# Fitting a minibinder to a HEAT repeat protein

A surface that mixes hydrocarbon with charge poses an awkward problem: a binder must cover the greasy parts without stranding polar groups that were comfortable in water. This site, on a HEAT repeat domain-containing protein from Oscillatoriales, set hydrophobic helical side chains beside an arginine, a glutamate and an aspartate-rich loop.

Target sequence, possibly one domain of the protein: MCDVQPILKQRAQFDDDKYVRCAAVQELAHGWCKEDSEIFELLCDIAINDPVYRDYDWQISPRQTALADIIELYPDRPQTLELVRDLAQNDRDQNLREFAQKKLAELERK

Starting binder, 64 residues: SPFKDLRKKTNRVAKRYGFSKKKAAAAFNFVAVMLADLVKEKGVSAVSEKMIDDYIELWKKYRQ

Predicted complex (target, then binder):
């Protein structure tokens, strides 16, 4: 079988178009094997390091896309909660901070 | 963005498959990633509906 995953991983990390990066993130998170140990680490890297910082909440964000997927797919990992807390408190993007704060409240209710 | 135009073309093809909005969006994400270089280099006009159909069939086989 032709390996689609390497193409998706490469596009998610290195494509110059933020729309393509978001599309690749979504396919990695929801379309392909989530038991792949590299997927969690790759999503975390994108959430932390993708260069897009937006001015308005309606603008596309590969970082928020990755964070949302991490929370959905890996809610029980301690690293997920640590990341959400850090972004909720410290991220420079106000819209990402607010998203993370909402998700942190949801996660801590349980 | 040329990817808005690609989405429109992909949605026309996806209608033939009877996909829900969610499934059509997922199929478009795959098509966009796989054809990104062609779209950037030669534009959406270089992408035929046949190409999109072929990638949707690949996506269906690989997505499990």
């Amino acid at each position: 079988m032709c390996d689609v995953q390497p193409i998706l991983k490469q596009r998610a990390q290195f494509d110059d178009d933020k729309y393509v990066r978001c599309a690749a993130v979504q396919e990695l998170a929801h379309g392909w094997c989530k038991e792949d140990s590299e997927i969690f680490e790759l999503l975390c890297d994108i959430a932390i390091n993708d260069p897009v910082y937006r001015d308005y909440d309606w603008q596309i964000s590969p970082r928020q896309t990755a964070l949302a997927d991490i929370i959905e797919l890996y809610p029980d990992r301690p690293q997920t909660l640590e990341l959400v807390r850090d972004l909720a408190q410290n991220d420079r993007d106000q819209n990402l901070r607010e998203f993370a704060q909402k998700k942190l409240a949801e996660l801590e209710r349980k | 963005s040329p990817f808005k135009d690609l989405r429109k073309k992909t949605n026309r093809v996806a209608k033939r498959y009877g996909f829900s909005k969610k499934k059509a969006a997922a199929a478009f994400n795959f098509v966009a990633v796989m054809l990104a270089d062609l779209v950037k280099e030669k534009g959406v006009s270089a992408v035929s509906e046949k190409m999109i159909d072929d990638y949707i069939e690949l996506w269906k086989k690989y997505r499990q």

All structures and changes in binding described here were computed, not measured. Each step made one substitution in the running best, initially the starting binder.

## Step 1: Pro2→Lys

Pro2, in the binder's opening loop, had no persistent contact with the target. The prediction was that Pro2→Lys may leave the binder about as potent as the running best. Lysine found no lasting partner either, which probably explained the indifference, and proline stayed.

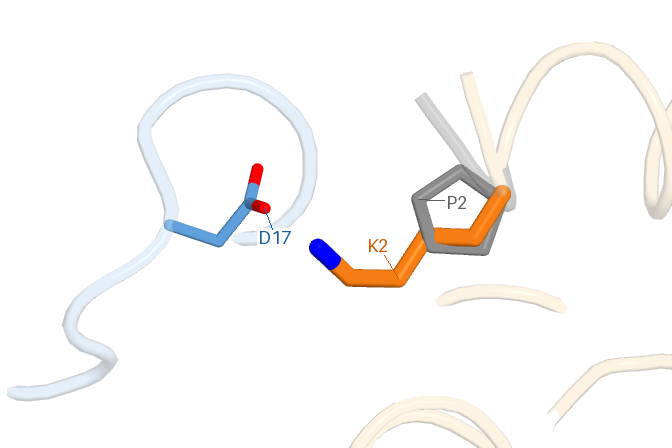
Pro2→Lys near target Asp17, with the old side chain gray, the new one orange and target residues blue. In every panel, a dashed line is a polar contact in that particular model; the text goes by what most predictions agree on, which may be fewer bonds.

## Step 2: Phe3→Tyr

In the same loop, Phe3 rested against target Asp17, Tyr19 and Val20. The computed call for Phe3→Tyr was that binding was flat. Tyrosine kept only the Val20 contact, but retaining an aromatic ring may have been enough. Phenylalanine remained.

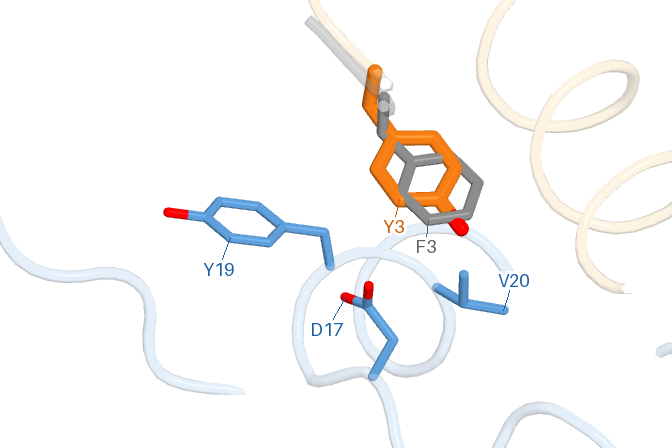
Phe3→Tyr with target Asp17, Tyr19 and Val20.

## Step 3: Arg7→Lys

Arg7, in the binder's first helix, hydrogen-bonded to target Tyr19. With Arg7→Lys included, the binder was expected to track the running best closely. Lysine made no sustained contact, suggesting that the bond had been worth little, as is common where water competes. Arginine was retained.

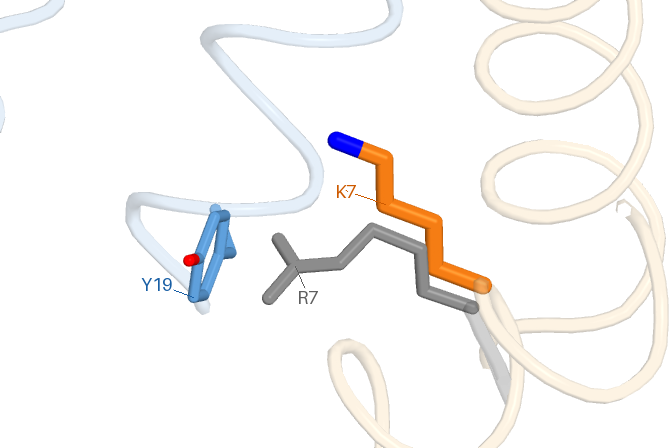
Arg7→Lys with target Tyr19.

## Step 4: Met34→Phe

Met34, in the binder's second helix, leaned on target Ile7. Carrying Met34→Phe, the design was predicted to be a far stronger binder, and it became the running best.

The ring reached target Val4 and Leu8 as well as Ile7. Binder Tyr62 also gained contacts with target Leu8 and Gly31 and a hydrogen bond to the Glu27 backbone, while binder Arg63 left Gly31. A broad, rigid ring plausibly filled this hydrophobic patch better than flexible methionine and helped seat Tyr62.

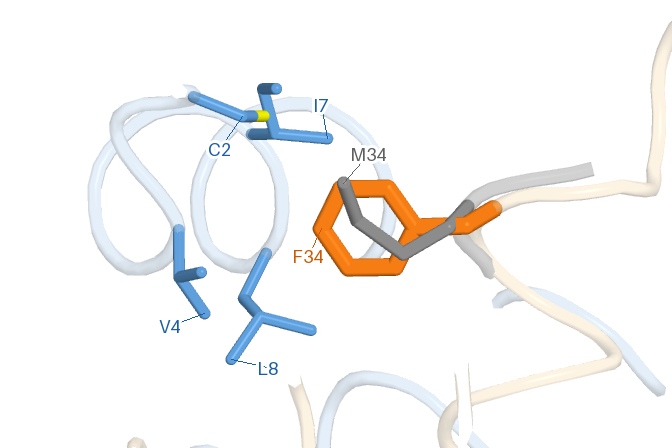
Met34→Phe with target Cys2, Val4, Ile7 and Leu8.

## Step 5: Trp59→Lys

From the binder's third helix, Trp59 hydrogen-bonded to target Glu27. The short version for Trp59→Lys was a prediction of worse binding. Lysine formed a salt bridge with Glu27, but binder Phe30 and Leu58 both lost touch with target Val4. The charge pair apparently could not replace the bulky indole's support for nearby packing, so tryptophan stayed.

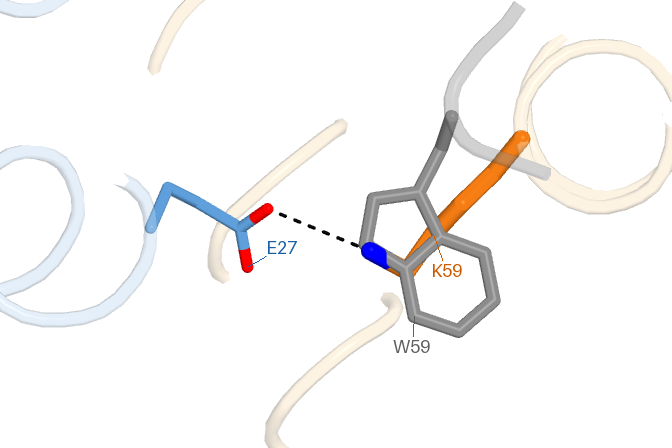
Trp59→Lys with target Glu27.

## Step 6: Tyr62→Phe

Tyr62, also in the third helix, lay against target Val4, Leu8, Glu27 and Gly31 and hydrogen-bonded to the Glu27 backbone. The modelled grip of the Tyr62→Phe variant loosened greatly, and it was dropped. No reliable bound arrangement emerged, so its contacts could not be read. Since only the hydroxyl had been removed, that group was probably an anchor.

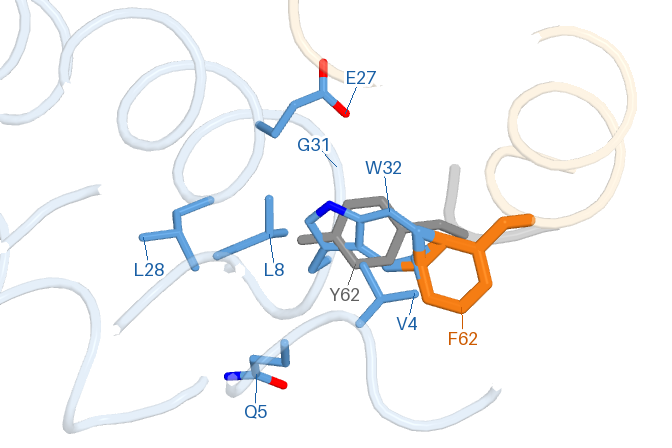
Tyr62→Phe with target Val4, Gln5, Leu8, Glu27, Leu28, Gly31 and Trp32.

## Step 7: Asp37→Asn

Asp37, in the second helix, formed a salt bridge with target Arg11 but sat near the like charge of target Asp15. By prediction, Asp37→Asn may leave potency about equal to that of the running best. Asparagine lost the bridge and only grazed Asp15. Removing an attraction and a repulsion together may have cancelled out, and aspartate remained.

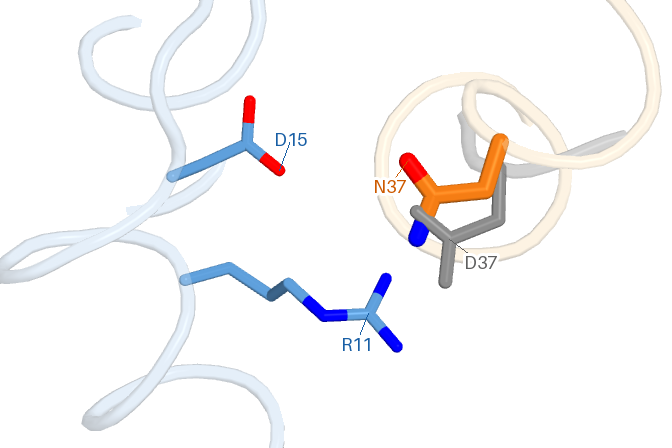
Asp37→Asn with target Arg11 and Asp15.

## Step 8: Phe3→Met

Binder Phe3 still lay against target Asp17, Tyr19 and Val20. For Phe3→Met, the computed call was that binding was down. Methionine held none of those contacts. Given that tyrosine had been tolerated, the position seemed to prefer a flat ring to a flexible chain, and phenylalanine stayed.

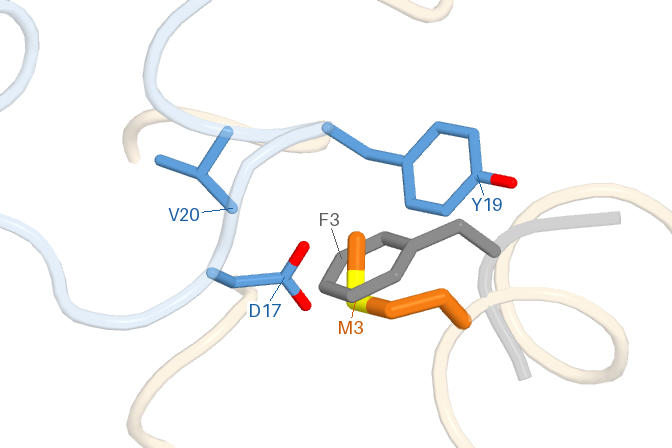
Phe3→Met with target Asp17, Tyr19 and Val20.

## Step 9: Phe30→Trp

Phe30, in the second helix, nestled against target Val4 and Glu27. As long as it included Phe30→Trp, the binder was expected to fall far short of the running best. Tryptophan touched only Val4, and binder Leu58 lost its own contact with that residue. The larger ring may have crowded a snug space; it was not kept.

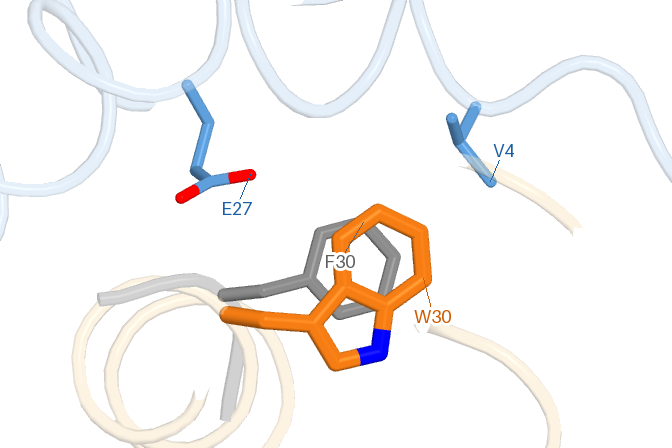
Phe30→Trp with target Val4 and Glu27.

## Step 10: Phe30→Tyr

This substitution added a hydroxyl to the same binder ring between target Val4 and Glu27. Carrying Phe30→Tyr, the design was probably a far weaker binder, according to the prediction. Tyrosine touched only Glu27, binder Leu58 left target Val4, and binder Trp59 lost its hydrogen bond to Glu27. Even one extra polar group seemed hard to accommodate, so phenylalanine remained.

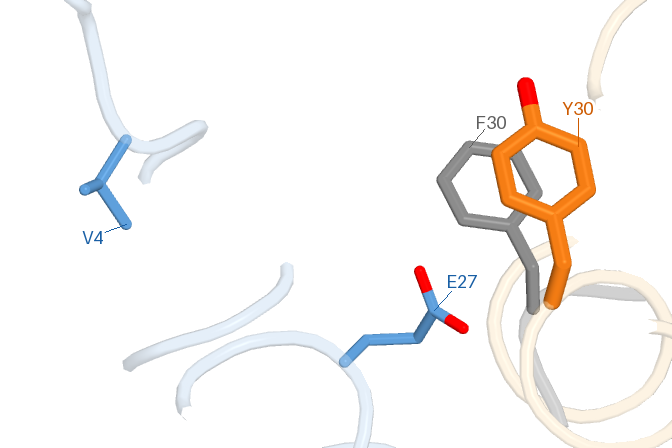
Phe30→Tyr with target Val4 and Glu27.

## Step 11: Ala32→Gly

Ala32, in the second helix, just brushed target Tyr19. In short, Ala32→Gly likely meant worse binding in the model. Glycine had no stable contact, binder Val33 lost its backbone hydrogen bond to target Arg11, and binder Ala36 left target Val20. Glycine offers no side chain for packing and tends to destabilize helices, and either could have contributed. It was set aside.

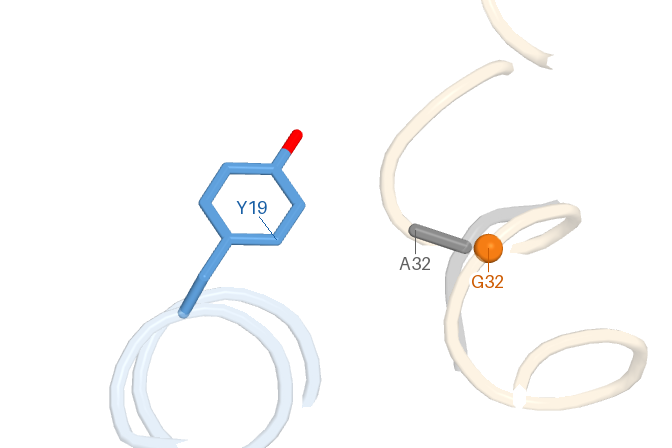
Ala32→Gly with target Tyr19.

## Step 12: Lys40→Met

Further along that helix, Lys40 formed salt bridges with target Asp15 and Asp16 and touched Asp17. The predicted grip of the Lys40→Met variant loosened. Methionine, similar in length but uncharged, found no lasting partner. The acidic loop apparently rewarded a positive charge, and lysine stayed.

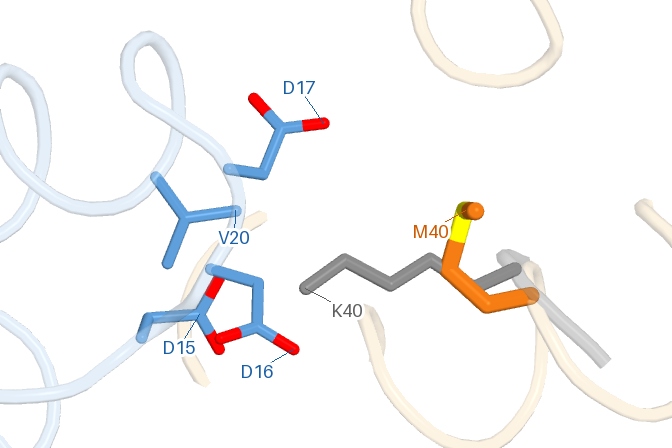
Lys40→Met with target Asp15, Asp16, Asp17 and Val20.

## Step 13: Leu58→Met

Leu58, in the third helix, sat against target Met1 and Val4. The modelling suggested that Leu58→Met may render the binder less potent than the running best. Methionine only skimmed both residues. Branched leucine presumably presented a better-shaped surface, and it was retained.

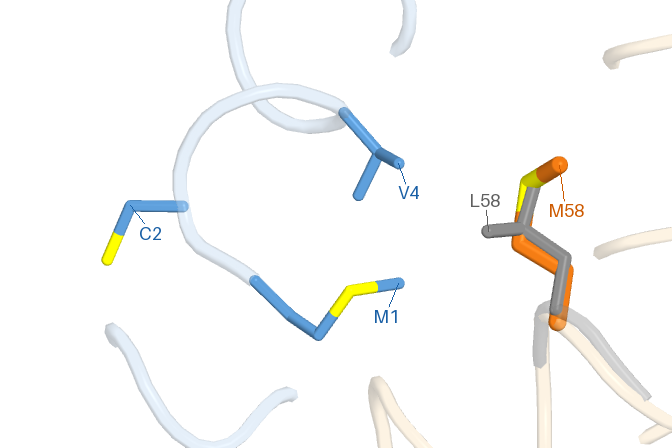
Leu58→Met with target Met1, Cys2 and Val4.

## Step 14: Phe30→Asp

Here a small acid replaced the binder ring that touched target Val4 and Glu27. The call for Phe30→Asp was that predicted binding was sharply down, and the variant was discarded. It gave no trustworthy pose. Losing the hydrophobic ring and placing a negative charge near Glu27 were both plausible causes.

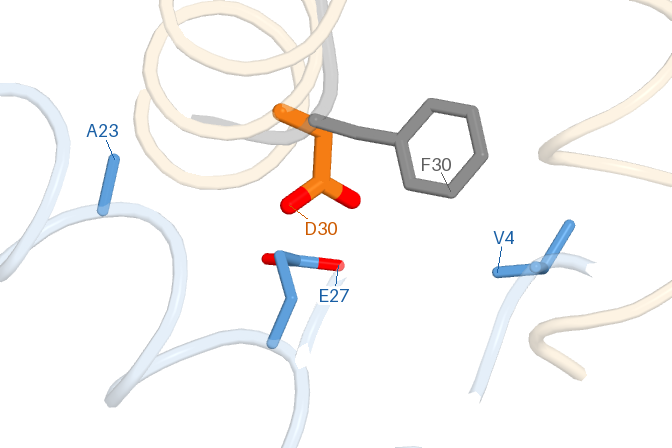
Phe30→Asp, laid onto the earlier design's pose, with target Val4, Ala23 and Glu27.

## Step 15: Phe28→Leu

Phe28, in the second helix, rested on target Tyr19. With Phe28→Leu included, the binder was expected to underperform the running best. Leucine made no consistent contact, perhaps lacking the reach and flat face needed to meet the tyrosine ring. Phenylalanine stayed.

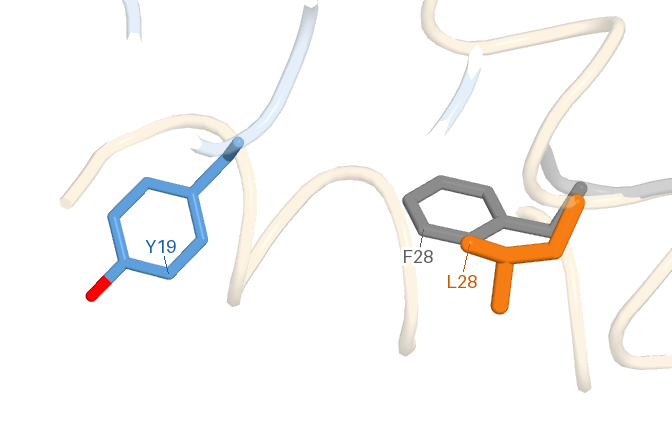
Phe28→Leu with target Tyr19.

## Step 16: Ala32→Leu

Binder Ala32 still made only glancing contact with target Tyr19. Carrying Ala32→Leu, the design was predicted to be a much stronger binder, and it became the running best.

Leucine settled against target Tyr19 and Ala23. Elsewhere, binder Pro2 reached Tyr19 and binder Lys40 paired with target Asp17, while binder Phe3 and Ala36 left target Val20 and binder Phe34 left target Val4. The order of glycine, alanine and leucine suggested a gap that rewarded hydrophobic bulk.

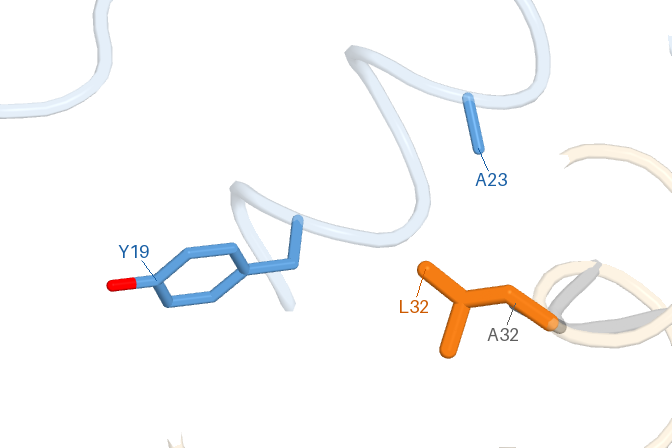
Ala32→Leu with target Tyr19 and Ala23.

## Step 17: Phe34→Met

This substitution restored the binder's original residue in the presence of Leu32, where Phe34 now touched only target Ile7. The short version for Phe34→Met was much worse predicted binding, so phenylalanine stayed.

Methionine also touched Ile7, so its direct contact did not explain the drop. However, binder Tyr62 lost the hydrogen bond to the target's Glu27 backbone that had appeared in step 4. The ring may have worked partly by positioning Tyr62.

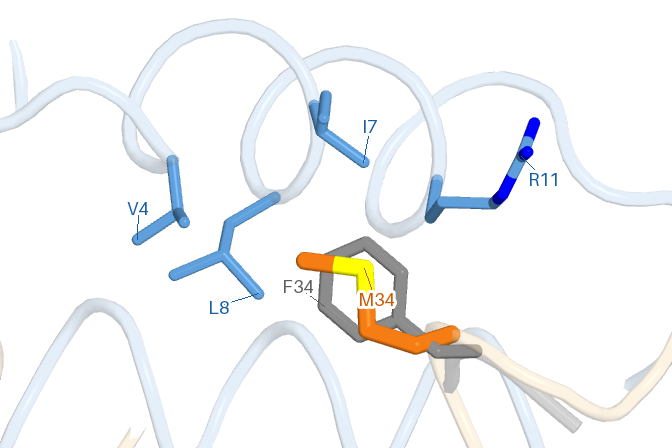
Phe34→Met with target Val4, Ile7, Leu8 and Arg11.

## The resulting design

The best design overall came from step 16 and carried Met34→Phe and Ala32→Leu. It was predicted to bind far better than the starting binder, with a confidently modelled interface.

Final sequence: SPFKDLRKKTNRVAKRYGFSKKKAAAAFNFVLVFLADLVKEKGVSAVSEKMIDDYIELWKKYRQ

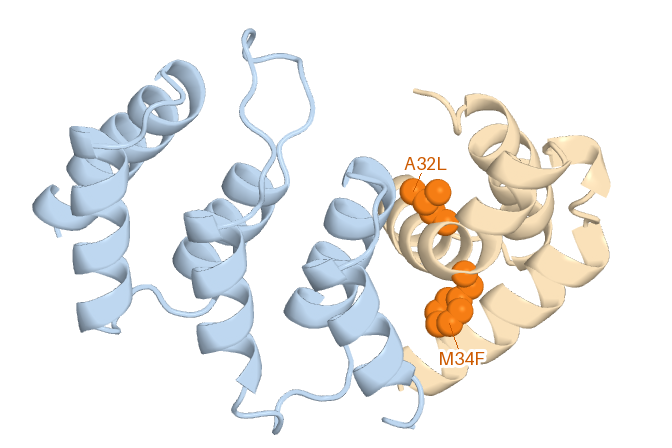
The final complex, with the target pale blue, the binder pale orange and side chains that differ from the start as orange spheres.

## What this target wants from a binder

The predictions favored a closely fitted hydrophobic face on the binder's second helix: Phe30 against target Val4 and Glu27, Leu32 against target Tyr19 and Ala23, and Phe34 against target Ile7. Binder Asn29 and Val33 also lined this face but were never varied.

On the third helix, they favored Leu58 beside target Val4, Trp59 hydrogen-bonded to target Glu27, and especially Tyr62, with its hydroxyl available to the Glu27 backbone. At the edges, they preferred aromatic rings at binder positions 3 and 28 and a positive charge at 40, facing the target's acidic loop. Binder positions 2, 7 and 37 each tolerated the one alternative tried.

The predictions argued against enlarging or adding polarity to binder Phe30, removing the Tyr62 hydroxyl, placing glycine at 32, using methionine at 3, 34, 40 or 58, and trading Trp59 for lysine, even though that created a salt bridge.